User: The target is the MIP18 family-like domain-containing protein from Companilactobacillus.

Target sequence: MDDKIMIIKNHLSEVIDPDMELDIINLGLIYDIELNQDICNIKMTMPTRSCQFGESITQNVIKAVEKIDFVSKCNLEMVWTPVWTKERMSKIARMTLGV

Starting nanobody, numbered sequentially: QVQLVESGGGLVQAGGSLKVSCAASGRTFGNLIIAWFRQAPGKEREFVSGIGRRGTAGYADSVKGRFTISRDNTKNTVSLQMDSLKPEDTAVYYCAAADPVFRSFGSSDDDIYWGQGTQVTVSS

Folding the sequences together gives this model.
Amino acid sequence: MDDKIMIIKNHLSEVIDPDMELDIINLGLIYDIELNQDICNIKMTMPTRSCQFGESITQNVIKAVEKIDFVSKCNLEMVWTPVWTKERMSKIARMTLGV
Amino acid sequence: QVQLVESGGGLVQAGGSLKVSCAASGRTFGNLIIAWFRQAPGKEREFVSGIGRRGTAGYADSVKGRFTISRDNTKNTVSLQMDSLKPEDTAVYYCAAADPVFRSFGSSDDDIYWGQGTQVTVSS
Repeated sequence: MDDKIMIIKNHLSEVIDPDMELDIINLGLIYDIELNQDICNIKMTMPTRSCQFGESITQNVIKAVEKIDFVSKCNLEMVWTPVWTKERMSKIARMTLGV
Repeated sequence: QVQLVESGGGLVQAGGSLKVSCAASGRTFGNLIIAWFRQAPGKEREFVSGIGRRGTAGYADSVKGRFTISRDNTKNTVSLQMDSLKPEDTAVYYCAAADPVFRSFGSSDDDIYWGQGTQVTVSS
């Protein structure tokens, strides 16, 4: 449902990348959100495979989504294809960061 | 979905100061990246400054050190303090936002929500 997906996106926008200090949605790190009844499946990436904050960000994603009343479980899948580039950031995010 | 209203524009002498404000309404104000753009007559709209949720701020080179962007999440406002104003700062100033709730996955393009603009005129 579009309304439930919007609620999930709103909660995900609370997750901030500590290096870039912007939310992970404006950074383009979320590749897919699927809600099957009360199970939320998320595909996401990181700018590099070796990002030092990867574990904390993924835990914060799970925590943010599992706070939602209609979500009982969040399954997170890290994906590396397509490769993330700065072009996935929103235009305003890029301008604000100077990249 | 997101509505942006600018205020605070006006006429000021060169060297003076002015503060413009952007009031935002919508469910996701605290999650928005909000920016100021400006457009002088006959020129394209250009980025001035932007601010993220946690207050990370960026500035165009032409305004660094003179302009300060700030954010008040309790009042749902973003302000741009403009000091040491020059005649070339004369423009209509627009508040703009990207709402993460409406971002499409896999797209580099996003909808930018624009205010109506507020005129800033700096006399020499």

Advisor: Every structure here is predicted, and every statement about binding is inferred from those predictions, with nothing measured.

User: What happens with G58N and F105Y?

Advisor: The pair is predicted to bind more weakly. In CDR2, Asn58 adds a hydrogen bond to target Met95's backbone. In CDR3, Tyr105 trades target Ile30 for Asp32, while binder Asn31 loses its hydrogen bond to target Asn10. Neither change can be blamed alone, and the starting design remains the incumbent.

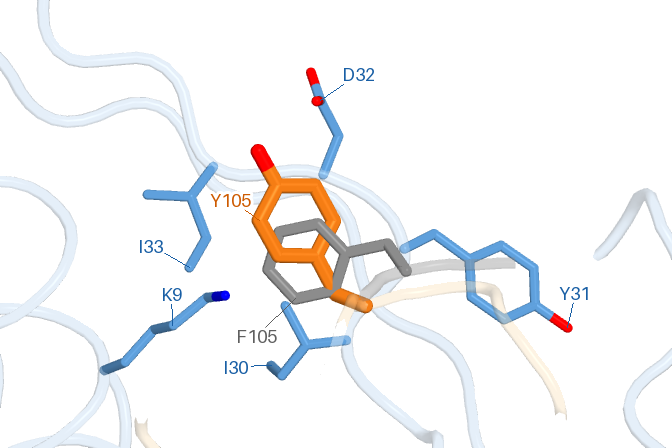
F105Y near target Lys9 and Ile30 to Ile33, with the old side chain gray, the new one orange and target residues blue. Throughout, dashed lines are the polar contacts of just the one model drawn; some don't hold up in repeat predictions, and the text doesn't count them.

User: What about A98Y with F105W?

Advisor: This is a predicted loss, with no reliable placement of the binder. Both changes enlarge CDR3 side chains that already touch the target, Ala98 at its Ile92 and Phe105 around its Tyr31, so crowding is a plausible cause.

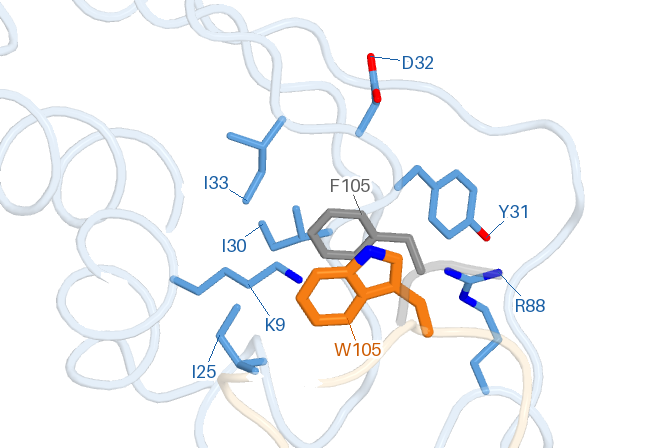
F105W with target Lys9, Ile30, Tyr31 and Ile33.

User: And N31D with R103Y?

Advisor: They come out behind in the prediction. In CDR1, Asp31 loses asparagine's hydrogen bonds to target Asn10 and Ser13, perhaps because its side chain cannot donate one. Tyr103 still bonds to the target's backbone, but nearby Phe105 slips off target Lys9, Ile30 and Ile33.

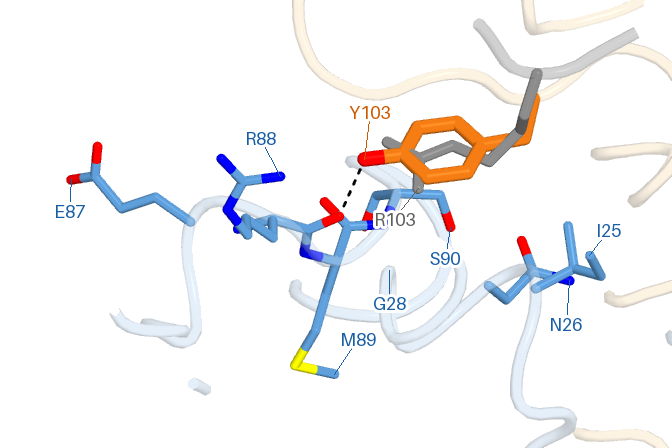
R103Y with target Ile25 and Arg88 to Ser90.

User: How does I33L fare in the binder's CDR1?

Advisor: It is predicted to bind more tightly and becomes the incumbent. Leucine touches the same target residues, Leu22, Asn26, Ile92 and Ala93. Binder Ala35 and Phe37 now also reach target Ile92, and binder Arg27 hydrogen-bonds to target Asn10. Moving the side chain's branch outward may let this largely hydrophobic patch settle closer.

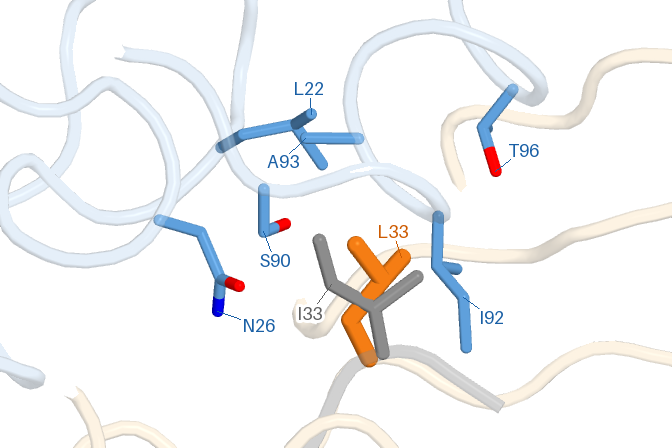
I33L among target Leu22, Asn26, Ile92 and Ala93.

User: What does F102Y do?

Advisor: It is predicted to be neutral, so Phe102 stays. Either CDR3 ring rests against target Met6, and the hydroxyl finds no new partner.

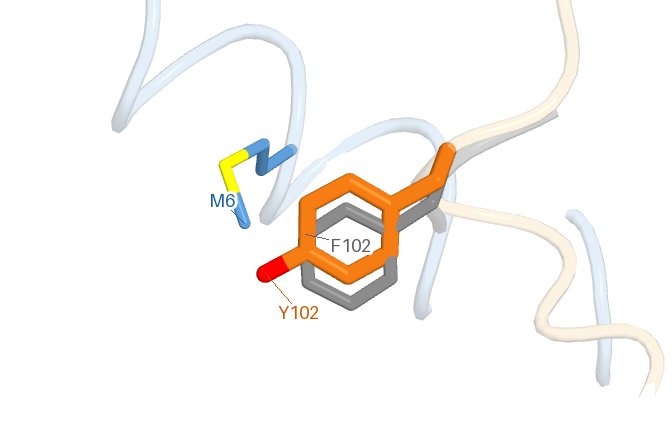
F102Y beside target Met6.

User: And A98T with R103L?

Advisor: Together they give a predicted gain and are carried forward. Leu103 gives up arginine's hydrogen bonds to the backbone of target Arg88 and Met89. It keeps its own backbone bond to target Lys9 and lies against Ile25, Ser90 and now Asn26. Thr98 only grazes target Ile92 and its surroundings. A compact hydrophobic residue may suit position 103, though the changes share the credit.

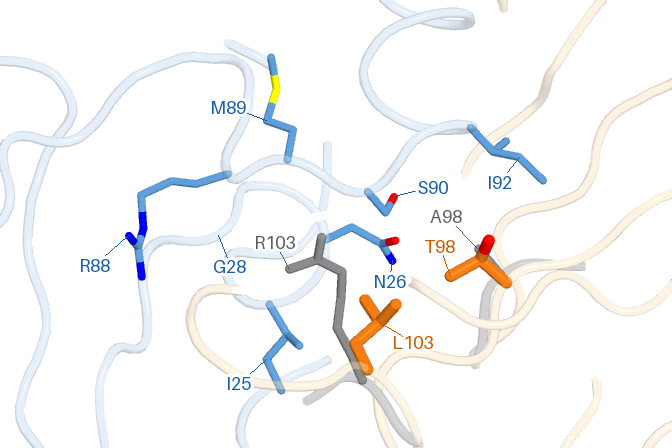
R103L and A98T near target Ile25, Asn26, Ser90 and Ile92.

User: What follows from G58D and P100L?

Advisor: A large predicted loss, and the complex cannot be modelled with confidence. Pro100 had nestled against target Ser13, Asp23 and Ile25, and Gly58 had skimmed target Thr96. Losing proline's rigidity in CDR3 or adding charge at 58 could be responsible.

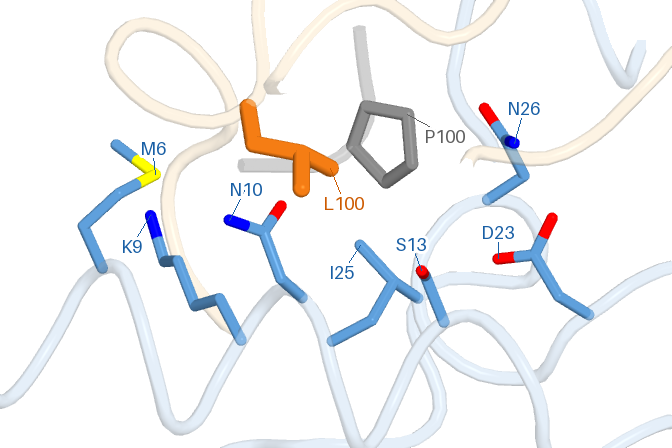
P100L with target Ser13, Asp23 and Ile25.

User: Suppose F105Y is paired with R53N?

Advisor: Predicted binding is essentially unchanged, and the incumbent stands. In CDR2, Asn53 loses arginine's hydrogen bond to target Ser13 and its contact with Glu14. Tyr105 keeps target Tyr31, Asp32 and Ile33 but leaves Lys9 and Ile30. These lost contacts appear to cost little.

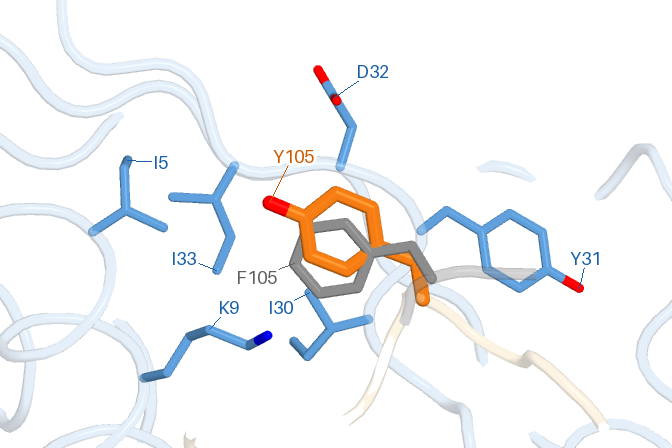
F105Y with target Lys9 and Ile30 to Ile33.

User: How about A57T, G58L and D110N?

Advisor: The trio is predicted to be strongly deleterious. Thr57 has no lasting partner, Leu58 meets target Glu21, and CDR3's Asn110 keeps the bond to target Lys91's backbone but loses the charge that complements lysine. Binder Leu33 also comes away from target Asn26, Ile92 and Ala93, which may be the main cost.

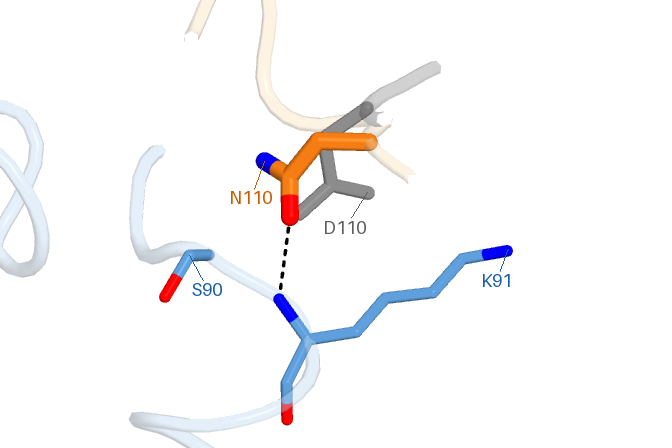
D110N beside target Ser90 and Lys91.

User: And L103H with D110Q?

Advisor: That design is predicted to bind more weakly. His103 keeps the backbone bond to target Lys9 but loses Asn26. Gln110 lets go of target Ser90 and Lys91 altogether, suggesting that the shorter, acidic aspartate fits there better.

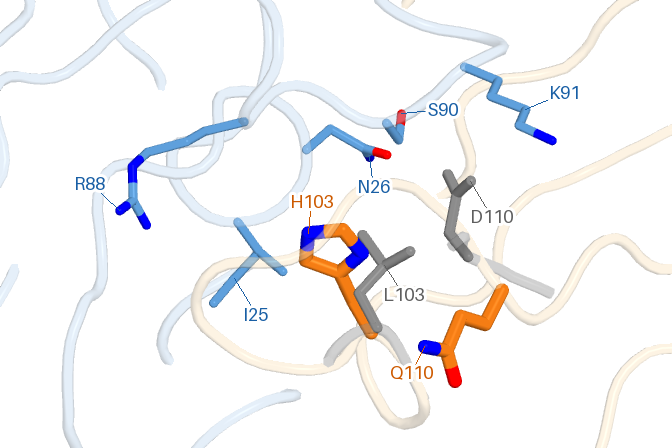
L103H and D110Q with target Ile25, Asn26, Ser90 and Lys91.

User: What does T98V do alone?

Advisor: It comes out level in the prediction, so Thr98 remains. Valine sits more firmly against target Ile92, while binder Ile112 loses target Lys91. Threonine's hydroxyl seems dispensable.

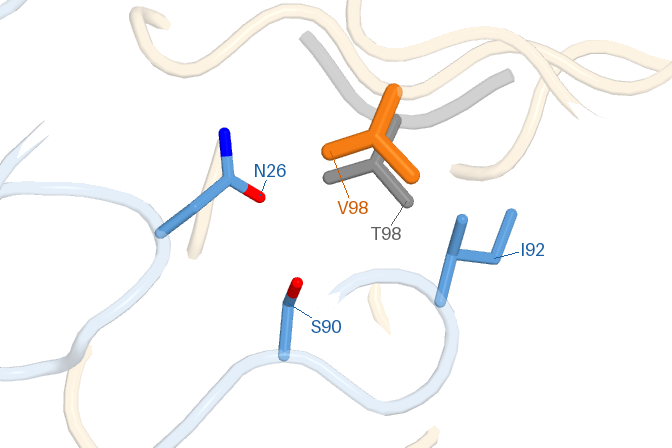
T98V near target Asn26, Ser90 and Ile92.

User: What about R54G with P100N?

Advisor: The result is a predicted loss. In CDR2, Gly54 has no side chain to lay against target Ile16. Asn100 gains hydrogen bonds to target Ser13 and Asn26, but binder Asn31 and Ala35 lose target Asn10 and Ile92, respectively. Both changes could make their loops more flexible, outweighing the new bonds.

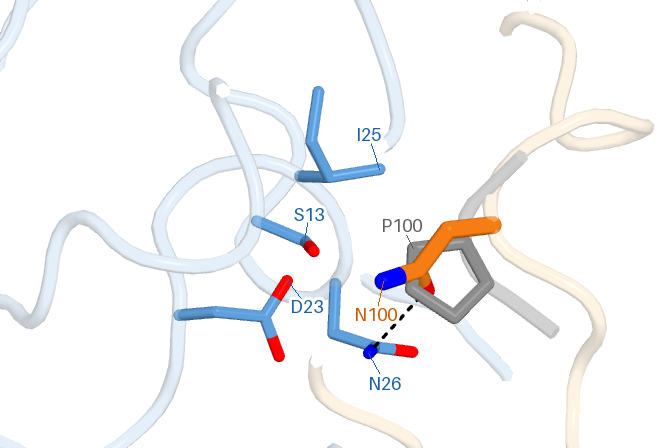
P100N among target Ser13, Asp23, Ile25 and Asn26.

User: And T98G with V101L?

Advisor: They fall far behind in the prediction. Leu101 preserves valine's contacts with target Met6, Lys9 and Asn10, and Gly98 still brushes target Ile92. However, binder Ala35, Phe102 and Asp110 lose target Ile92, Met6 and Ser90, respectively. Glycine's flexibility or leucine's bulk may unsettle CDR3.

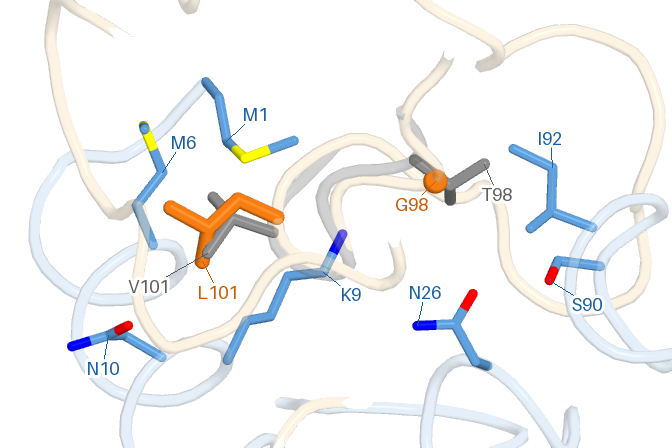
V101L and T98G with target Met6, Lys9, Asn10 and Ile92.

User: Does S108G matter?

Advisor: It is predicted to be neutral and is not kept. Ser108 in CDR3 only skims target Glu87 and Lys91, so glycine has little to lose.

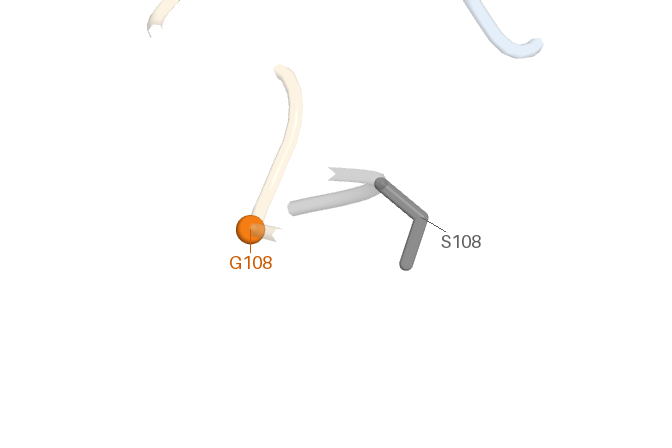
S108G with the old binder laid onto the new pose and no target residue close enough to draw.

User: What about I34M and A57S?

Advisor: The pair is predicted to be beneficial and forms the new incumbent. Met34 in CDR1 just reaches target Ile92, Ser57 grazes target Thr96 as alanine did, and binder Asp110 loses some contact with target Lys91. These contacts do not explain the gain.

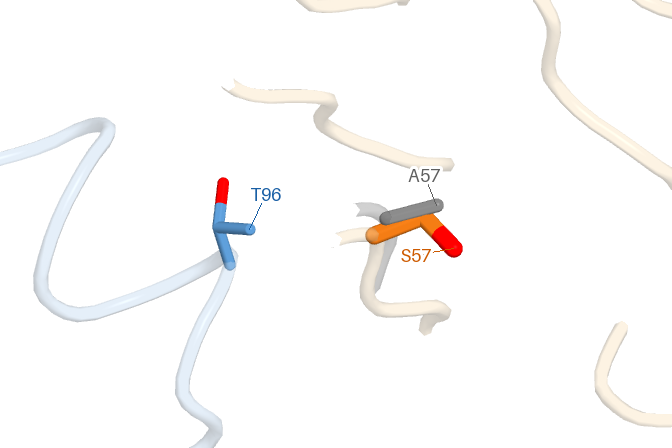
A57S beside target Thr96.

User: What if L33I, T98A and L103R restore those starting residues?

Advisor: The reversal is predicted to be deleterious. Binder Ile33 adds target Leu22, Ala98 rests against target Ile92, and Arg103 again bonds to the backbone of target Ile25, Arg88 and Met89. Yet position 103 loses target Asn26, and binder Thr56 loses some contact with target Glu21. Fit may matter more here than extra hydrogen bonds.

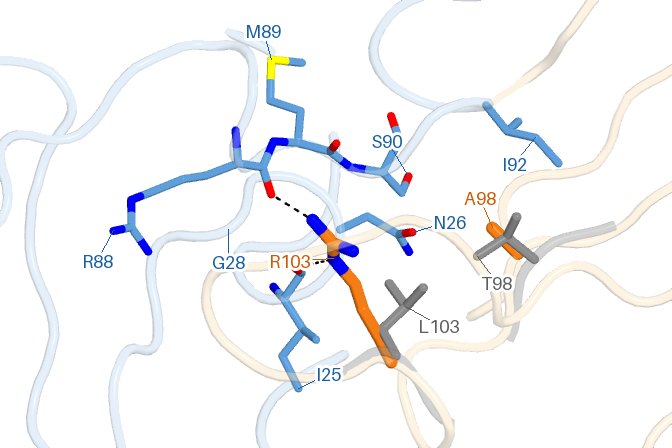
L103R and T98A with target Ile25, Arg88, Met89 and Ile92.

User: And R53K, T56K and S108E?

Advisor: They come out ahead in the prediction and are kept. Lys53 hydrogen-bonds to target Ser13's backbone, where arginine had merely brushed Glu14. Lys56 exchanges threonine's hydrogen bonds to target Glu21 for contact spanning Glu21, Leu22 and Leu97. Its long carbon chain and positive tip plausibly suit this hydrophobic and acidic patch. Glu108 stays peripheral, near target Lys91. No change is tested alone.

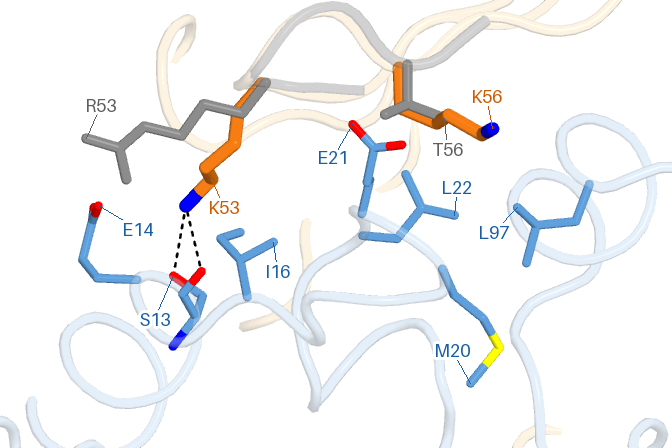
T56K and R53K with target Ser13, Glu14, Glu21, Leu22 and Leu97.

User: Which design is best overall, and what does this target want?

Advisor: The best carries I33L, I34M, R53K, T56K, A57S, A98T, R103L and S108E. It is predicted to bind far more tightly than the start, with a confidently modelled interface.

Final sequence: QVQLVESGGGLVQAGGSLKVSCAASGRTFGNLLMAWFRQAPGKEREFVSGIGKRGKSGYADSVKGRFTISRDNTKNTVSLQMDSLKPEDTAVYYCAATDPVFLSFGSEDDDIYWGQGTQVTVSS

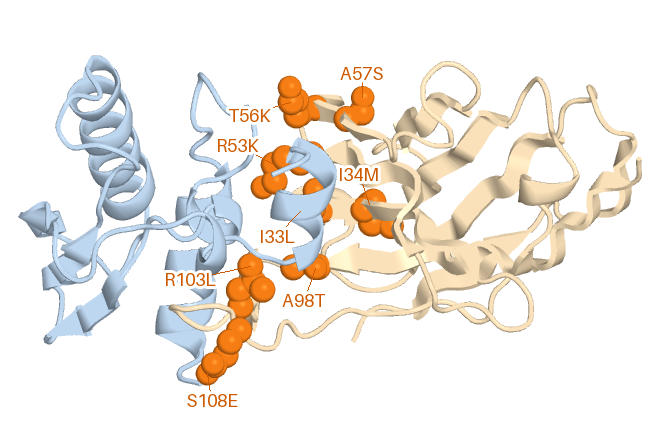
The whole final complex, with the target pale blue, the binder pale orange and side chains that differ from the start as orange spheres.

The predictions favor hydrophobic cover for target Ile92, Ala93 and Met95, supplied by binder Leu33, Ala35, Phe37, Phe47 and Ile112. Leucine at 33 is the only predicted gain isolated to one change.

In CDR3, they favor Pro100 and Leu103 against target Ile25, with the backbones of Val101 and Leu103 bonding to target Lys9. They also favor an aromatic residue at 102 beside target Met6, phenylalanine at 105 along target Ile30 to Ile33, and aspartate at 110 by target Lys91.

Around the edge, the favored design uses Asn31 to hydrogen-bond to target Asn10 and Ser13, and long basic side chains at 53, 54 and 56 facing target Ser13, Ile16 and Glu21, respectively.

The predictions argue against replacing Gly58, Pro100 or Asp110, and against glycine or a large ring at 98, although each was tried only alongside other changes. They also discourage adding hydrogen bonds at the expense of close fit.